# Binder swaps against a MoaD/ThiS family protein

The target was a MoaD/ThiS family protein from a Paracoccaceae bacterium.

Target sequence: MANVYLWSGVRALVDEENPLKIDGGNLEELLDNLIISYPNLKAIIQEGVSFSVDNKLVMSSTVERIKENSEVYIFQKISGG

Starting minibinder sequence: DYFVQKALEKQLANLIVRSKKALKALPGMSKKDREDLLTDLAEELIAIAESFEKNGVLSEEDKEIIQSGFATLMDALKAVMHQ

Predicted complex (target, then binder):
């Protein structure tokens, strides 16, 4: 399972403290499982968020490999422009 | 695109300098303020990286600078969050 950290503005939707324990071997699977466990996050995630995996920023369409106990941080996007 | 690329490179360099100064200032701040500052700097770095991908050229050198700076900020953020 990965350790998923959410920023404070979205934690109110999940009623839990960081980190959330979520299964997934890549970001696509992890996000699918996160939404299954916490459906209230779906709209925010679909609006766009940024990710880091084990201190590396996920850039472009990079498919990131997620290991057991990987640390995944989800960041809000700063307004476009 | 030359002027856009130079502007992005300057923004990245300036953010790295600001981040280093911020890291030296952390000990005088509350836990909450340290977490907020580090998160804000990380988000600014993310925004610059996205601007490189959208509006410029993300060289391997710039990518290394971005990732090294990001890792430094995240190491500090994790230390704050665990204490």
């Amino acid at each position: 399972m990965a350790n998923v950290y959410l920023w404070s503005g979205v934690r109110a939707l999940v009623d839990e403290e960081n980190p959330l324990k979520i299964d997934g071997g890549n970001l696509e699977e992890l996000l699918d499982n996160l939404i299954i466990s916490y459906p209230n996050l779906k709209a925010i995630i679909q609006e766009g968020v940024s990710f880091s995996v084990d201190n590396k920023l996920v850039m472009s369409s990079t498919v990131e490999r997620i290991k057991e106990n990987s640390e995944v941080y989800i960041f809000q996007k700063i307004s476009g422009g | 695109d030359y002027f856009v690329q130079k502007a992005l490179e300057k923004q990245l360099a300036n953010l790295i300098v600001r981040s280093k100064k911020a890291l030296k200032a952390l000990p005088g701040m509350s836990k909450k303020d340290r977490e907020d500052l580090l998160t804000d700097l990380a988000e600014e770095l993310i925004a610059i990286a996205e601007s490189f991908e959208k509006n410029g050229v993300l060289s391997e050198e710039d990518k290394e600078i971005i990732q090294s700076g990001f890792a430094t900020l995240m190491d500090a953020l994790k230390a704050v969050m665990h204490q």

All structures were predicted, and each outcome was computed from them rather than measured.

## Helices 2 and 3 against the target's strands

Design 1 made the swaps Glu43→Ile and Glu53→Lys in the starting binder, and the modelled interface was essentially unchanged. Ile43 kept target Ile78 but let go of Phe75 and Gln76. Lys53 traded hydrogen bonds with target Ser60 for one to the Met59 backbone, perhaps offsetting the loss. The starting binder remained the current lead.

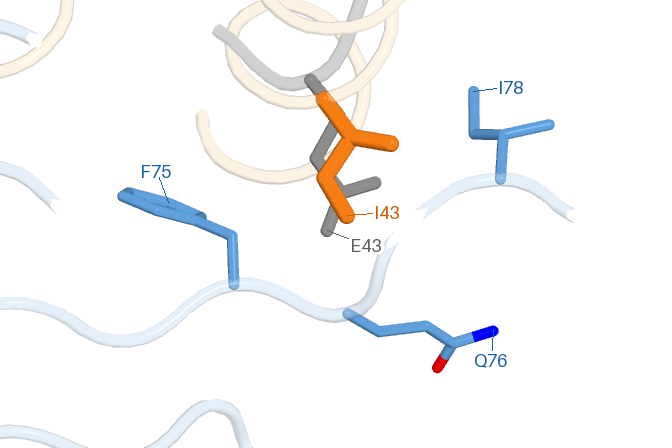
Glu43→Ile beside target Phe75, Gln76 and Ile78, with the old side chain gray, the new one orange and target residues blue. Dashes in these pictures mark polar contacts in a single prediction; some don't hold up in repeat predictions, and the text doesn't count them.

With Ala47→Ser, Gln67→Val and Met81→Ser in design 2, the modelled interface deteriorated sharply. No reliable pose emerged. Gln67 had hydrogen-bonded to the backbone of target Leu57, which a valine side chain cannot do, and Met81 had rested on target Tyr5 and Tyr73. Either loss might have contributed.

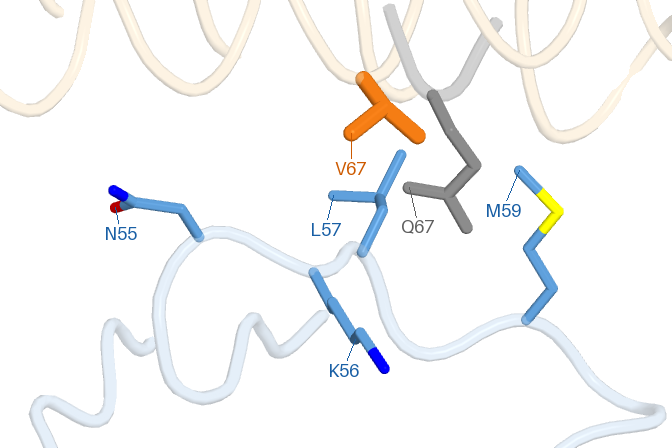
Gln67→Val near target Asn55, Lys56, Leu57 and Met59.

Design 3 combined Glu43→Gln, Ile46→Trp and Met74→Tyr, and the modelled interface deteriorated greatly. The binder could not be placed with confidence. Ile46 had fitted against target Ser50, Leu57 and Phe75, and Met74 against target Tyr73 and Phe75, so the large rings may have lacked room.

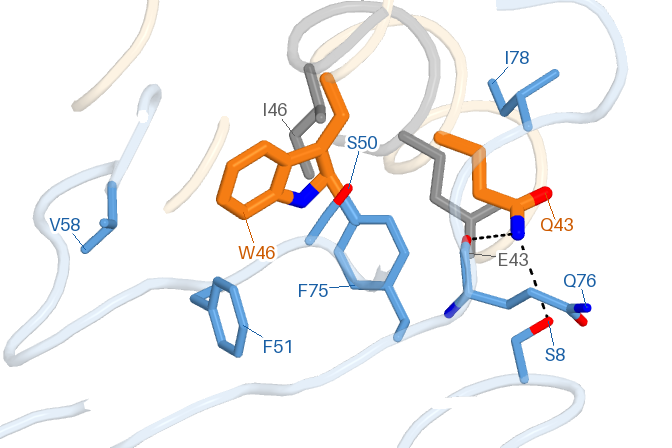
Ile46→Trp and Glu43→Gln with target Ser50, Phe75, Gln76 and Ile78.

Design 4 paired Glu43→Gln with Phe70→His, and the modelled interface improved. Gln43 added a hydrogen bond to the backbone of target Gln76. His70 gave up target Asn55 and Phe75 but hydrogen-bonded to Ser52, suggesting that a polar ring suited this hydroxyl. Binder Thr39 and Leu77 also settled against target Phe75. Neither swap could be credited alone, and both passed into the current lead.

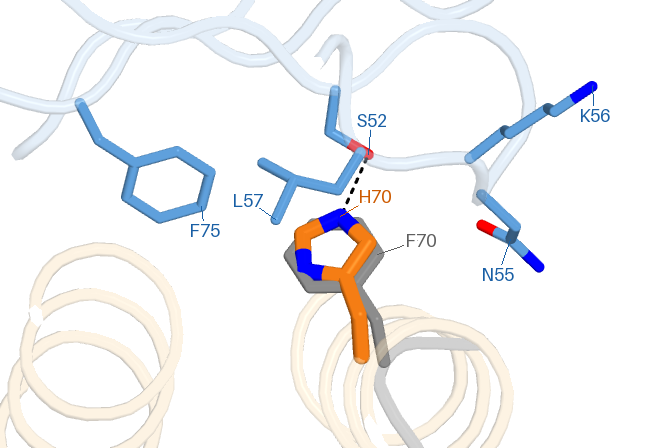
Phe70→His among target Ser52, Asn55, Lys56, Leu57 and Phe75.

Ala42→Ser and Ala49→Gly, in design 5, left the modelled interface about level. Ser42 met target Phe75 as alanine had, and binder position 49 only grazed target Met59 before and after. Neither swap was kept.

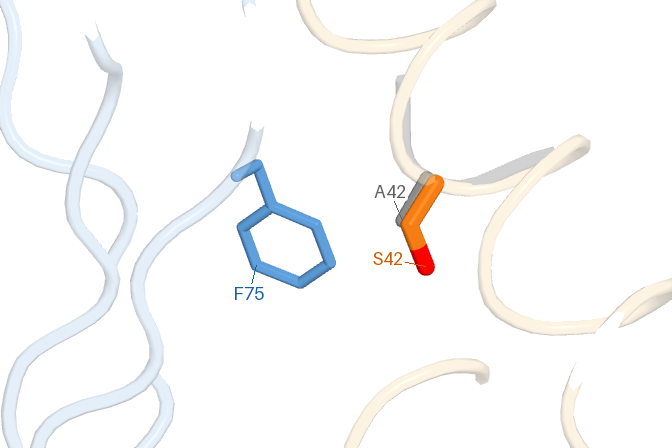
Ala42→Ser next to target Phe75.

Design 6 introduced Glu44→Leu, Ile46→Ser and Lys63→Tyr, and the modelled interface improved. Leu44 made a nonpolar contact with target Ile78, which glutamate had hardly reached. Ser46 left target Phe75, kept Leu57 and hydrogen-bonded to Ser50, replacing binder Glu50 as its partner. Tyr63 lay against target Met59 as lysine had, and aromatic rings generally pair well with methionine. With all three swaps, this became the current lead.

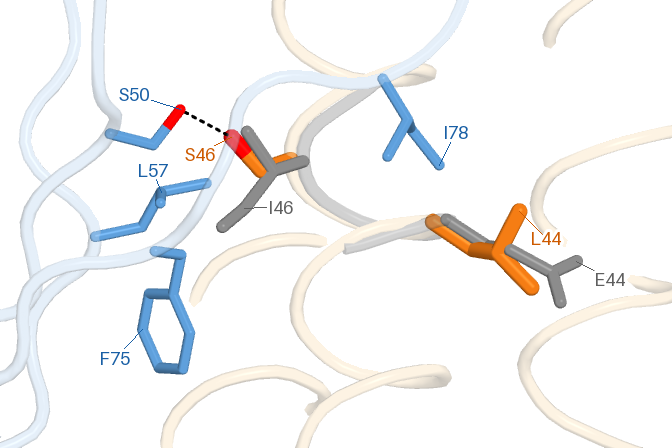
Ile46→Ser and Glu44→Leu with target Ser50, Leu57, Phe75 and Ile78.

## The target's loops and the interface rim

After Thr39→Val and Glu53→Leu in design 7, the modelled interface deteriorated. Val39 added contact with target Trp7, but Leu53 held only target Met59, losing glutamate's hydrogen bonds to the Ser60 side chain and backbone. That polar loss seemed the likelier cause.

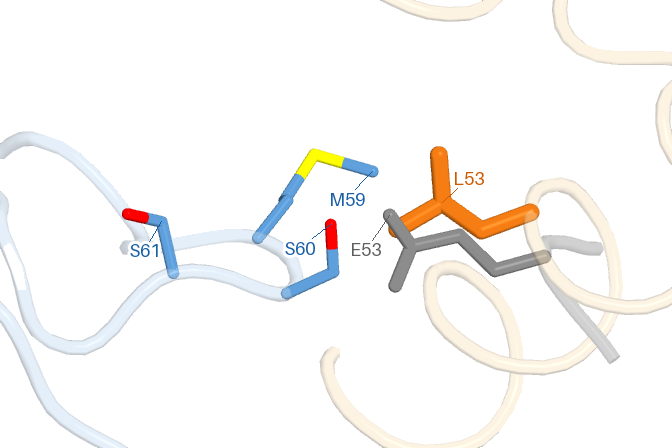
Glu53→Leu beside target Met59, Ser60 and Ser61.

Design 8 carried Glu35→Lys, Ile66→Leu and Gln67→Phe, and the modelled interface deteriorated severely. Its pose was uncertain. The swaps reversed a charge that had paired with target Arg11 and removed the amide bonded to the backbone of target Leu57. Both seemed more disruptive than changing binder Ile66, which had only brushed the target.

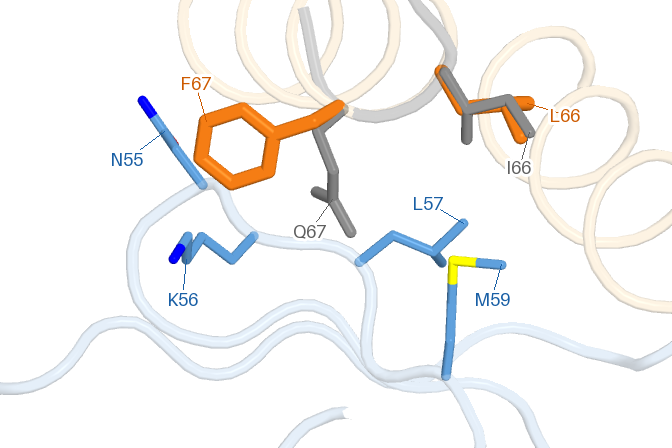
Gln67→Phe and Ile66→Leu, laid onto the earlier design's pose, near target Asn55, Lys56, Leu57 and Met59.

Under Ala47→Arg, Tyr63→Phe and Met81→Asn in design 9, the modelled interface held steady. Each position kept its partners: Arg47 lay on target Ile78, Phe63 covered target Met59 and also reached Thr62, and Asn81 touched target Tyr5 while hydrogen-bonding to Tyr73. Design 6 stayed the current lead.

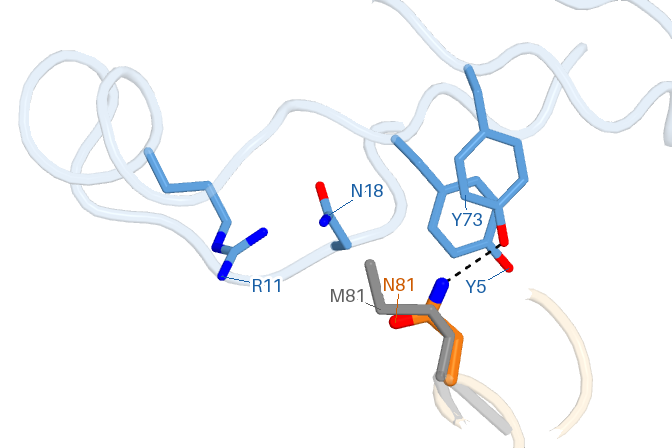
Met81→Asn with target Tyr5, Arg11, Asn18 and Tyr73.

Design 10 brought Glu53→Gln, Leu58→Val and Ala71→Ile, and the modelled interface deteriorated. Although shaped like glutamate, Gln53 made no hydrogen bonds to target Ser60. The salt bridge to target Arg11 also went, and binder Thr39 and Ala42 left target Phe75. New packing by Val58 on target Met59 and Ile71 on target Asn55 apparently did not compensate.

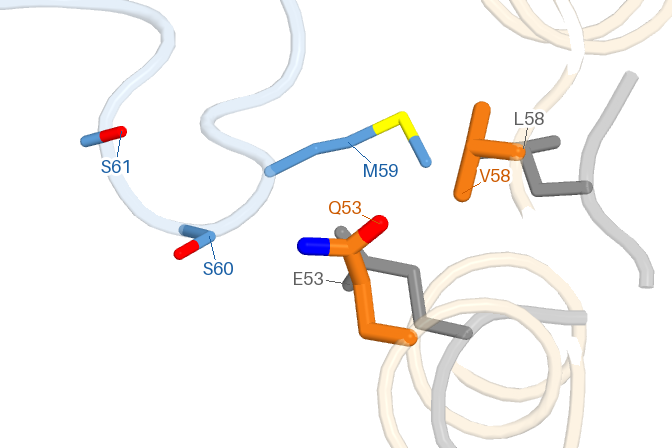
Glu53→Gln and Leu58→Val near target Met59, Ser60 and Ser61.

When design 11 combined Leu15→Ala and Glu50→Gln, the modelled interface deteriorated. Gln50 replaced the salt bridge to target Lys77 with a hydrogen bond, and binder Glu35 lost target Arg11. Position 15, in binder helix 1, had no lasting target contact, so any effect there may have come through the binder's own fold.

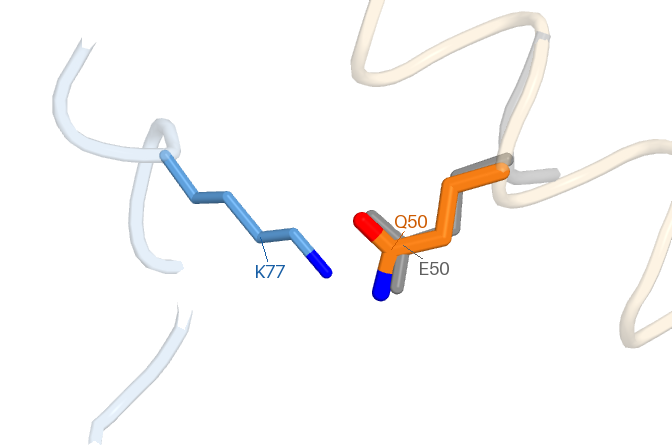
Glu50→Gln beside target Lys77.

Design 12 joined Thr39→Val to Glu50→Gln, with no appreciable change in the modelled interface. Position 39 shifted from target Phe75 to Trp7, and the salt bridges to target Lys77 and Arg11 both disappeared. Neither bridge therefore looked essential, which cast some suspicion on Leu15→Ala in design 11. The swaps were not carried forward.

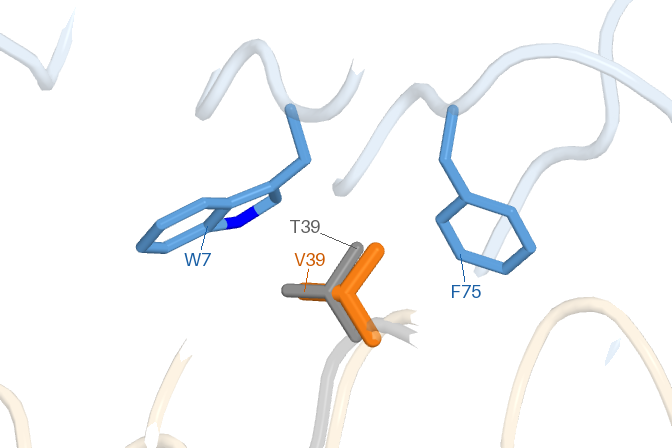
Thr39→Val with target Trp7 and Phe75.

Arg34→Lys and Glu60→Lys made up design 13, whose modelled interface deteriorated. Neither binder position touched the target consistently, so direct contacts did not explain this. Elsewhere, binder Thr39 and Ala42 moved from target Phe75 to Trp7 and the bridge to target Arg11 broke, possibly reflecting a shift of helix 2.

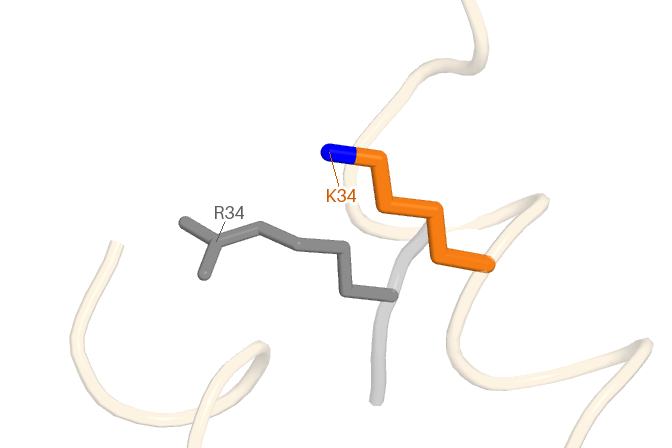
Arg34→Lys, with no target residue near enough to be drawn.

In design 14, with Gln43→Phe, Ala49→Leu and Tyr63→Ser, the modelled interface deteriorated steeply. Phe43 spread along target Phe75 through Ile78, and Leu49 reached target Leu57 as well as Met59. However, Ser63 lost target Met59, and the unchanged binder Glu53 came away from target Ser60. Added bulk at 49 or the missing ring at 63 may have unsettled the fit against that loop.

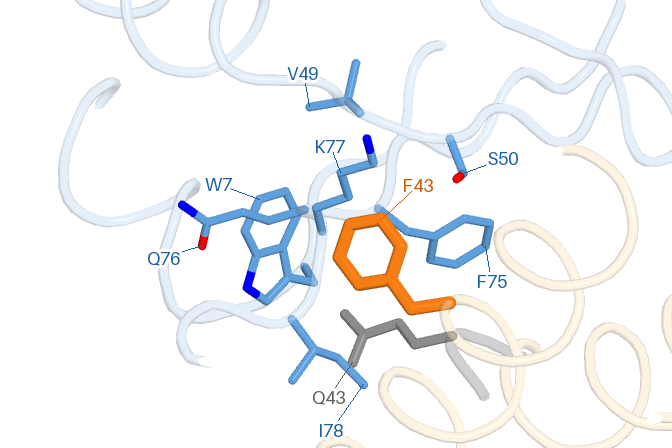
Gln43→Phe near target Trp7, Phe75, Gln76, Lys77 and Ile78.

Design 15 added positive charge through Glu35→Arg, Ala47→Lys and Glu53→Lys, and the modelled interface deteriorated. Arg35 lost target Arg11, as expected of like charges, and Lys53 touched target Ser60 without hydrogen-bonding to it. A new bond from Lys47 to the backbone of target Gly80 was seemingly too little in return.

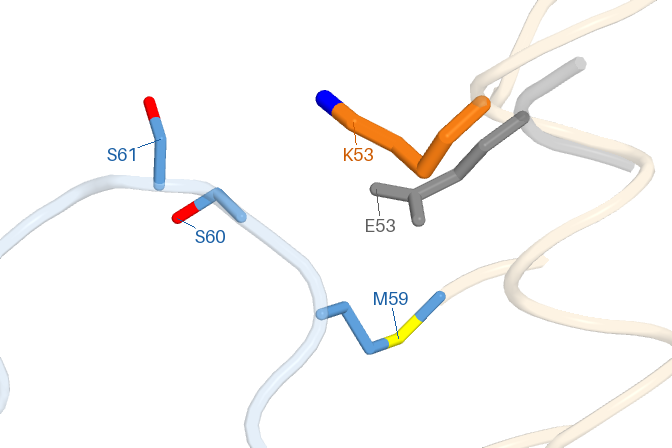
Glu53→Lys next to target Met59, Ser60 and Ser61.

## Around target Ser50 and Ser52

With Gln43→Val, Glu53→Phe and His70→Tyr, the modelled interface of design 16 deteriorated. Val43 kept the same partners, and Tyr70 preserved the hydrogen bond to target Ser52. Phe53 could not hydrogen-bond to target Ser60, a plausible cause, although helix 2 also lost contacts with target Arg11 and Phe75.

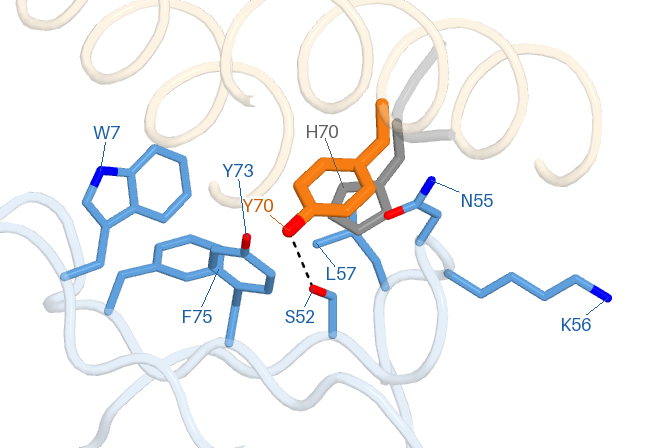
His70→Tyr among target Ser52, Asn55, Lys56 and Leu57.

Design 17 contained Ser46→Gln, Glu53→Gln and Gln67→Val, and the modelled interface deteriorated sharply. Gln46 reached target Phe75 and the Phe51 backbone, but no longer hydrogen-bonded to Ser50. Gln53 lost target Ser60, and Val67 lost both its packing and its backbone bond at target Leu57. Removing several polar anchors together probably outweighed the gains.

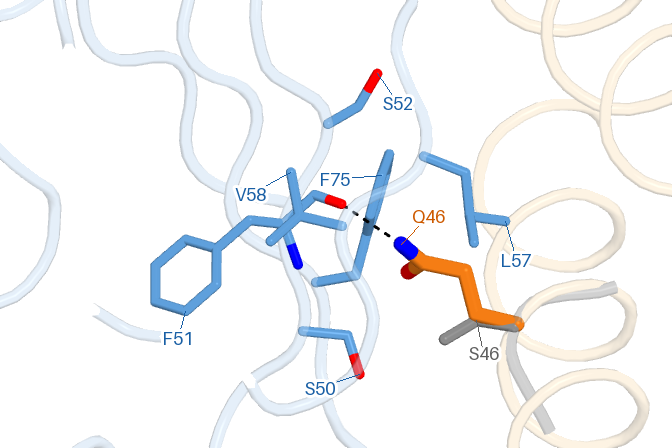
Ser46→Gln with target Ser50, Phe51, Leu57 and Phe75.

Ser46→Ala and Tyr63→Phe each removed a hydroxyl in design 18, and the modelled interface deteriorated. Ala46 kept target Leu57 but lost the hydrogen bond to Ser50, while Phe63 stayed on target Met59. Since design 9 had tolerated Phe63, albeit alongside other swaps, the serine hydroxyl was the likelier loss to matter.

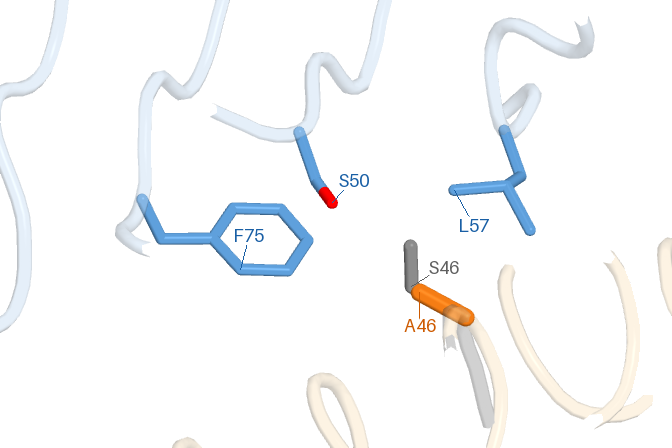
Ser46→Ala beside target Ser50, Leu57 and Phe75.

Design 19 applied Thr39→Val, Ala42→Ile and His70→Phe, and the modelled interface deteriorated. Phe70 still lay against target Ser52 but could not hydrogen-bond to it. Ile42 kept target Phe75, while binder Val39 and Gln43 lost it. Design 12 had tolerated Val39, which pointed toward the missing histidine bond or crowding at position 42.

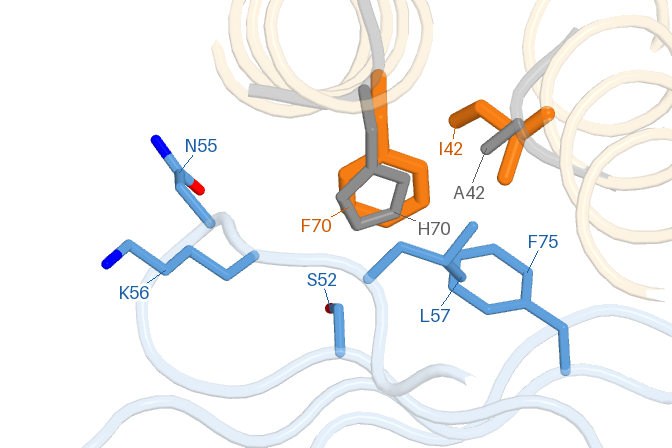
His70→Phe and Ala42→Ile with target Ser52, Asn55, Lys56, Leu57 and Phe75.

## The whole interface

Design 6 was the best overall, carrying Glu43→Gln, Glu44→Leu, Ile46→Ser, Lys63→Tyr and Phe70→His. Its modelled interface had improved greatly over the start and was predicted with confidence.

Final binder sequence: DYFVQKALEKQLANLIVRSKKALKALPGMSKKDREDLLTDLAQLLSAIAESFEKNGVLSEEDYEIIQSGHATLMDALKAVMHQ

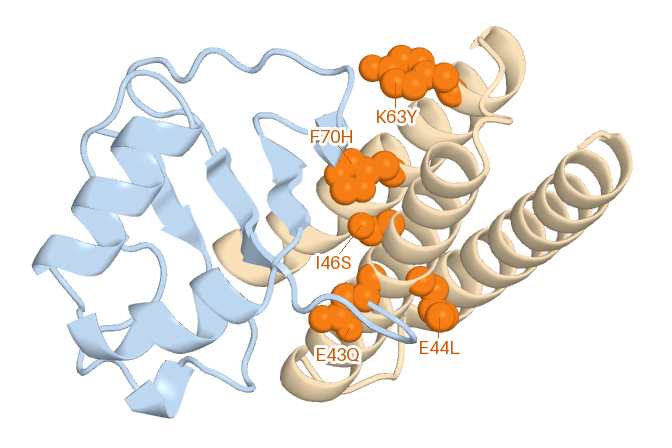
The final complex, with the target pale blue, the binder pale orange and side chains that differ from the start as orange spheres.

The predictions favored a binder that met the target's serines and exposed backbone with polar side chains: a small hydroxyl at 46 for target Ser50, histidine at 70 for target Ser52, glutamate at 53 for target Ser60, and glutamine at 67 for the backbone of target Leu57. Around these, they favored packing, with Gln43 and Leu44 on target Ile78, an aromatic ring at 63 on target Met59, and a small residue at 42 on target Phe75. Binder Met74 and Leu77 covered target Tyr73 and Phe75. Because swaps always came in groups, these preferences remained inferences.

Binder positions 39, 47, 50 and 81 accepted some variation. By contrast, every design that replaced Gln67 deteriorated sharply, as did those with tryptophan or glutamine at 46, and replacing Glu53 was tolerated only in design 1. Above all, the predictions favored keeping the hydrogen bonds at 46, 53, 67 and 70 and avoiding trades of those bonds for hydrophobic bulk.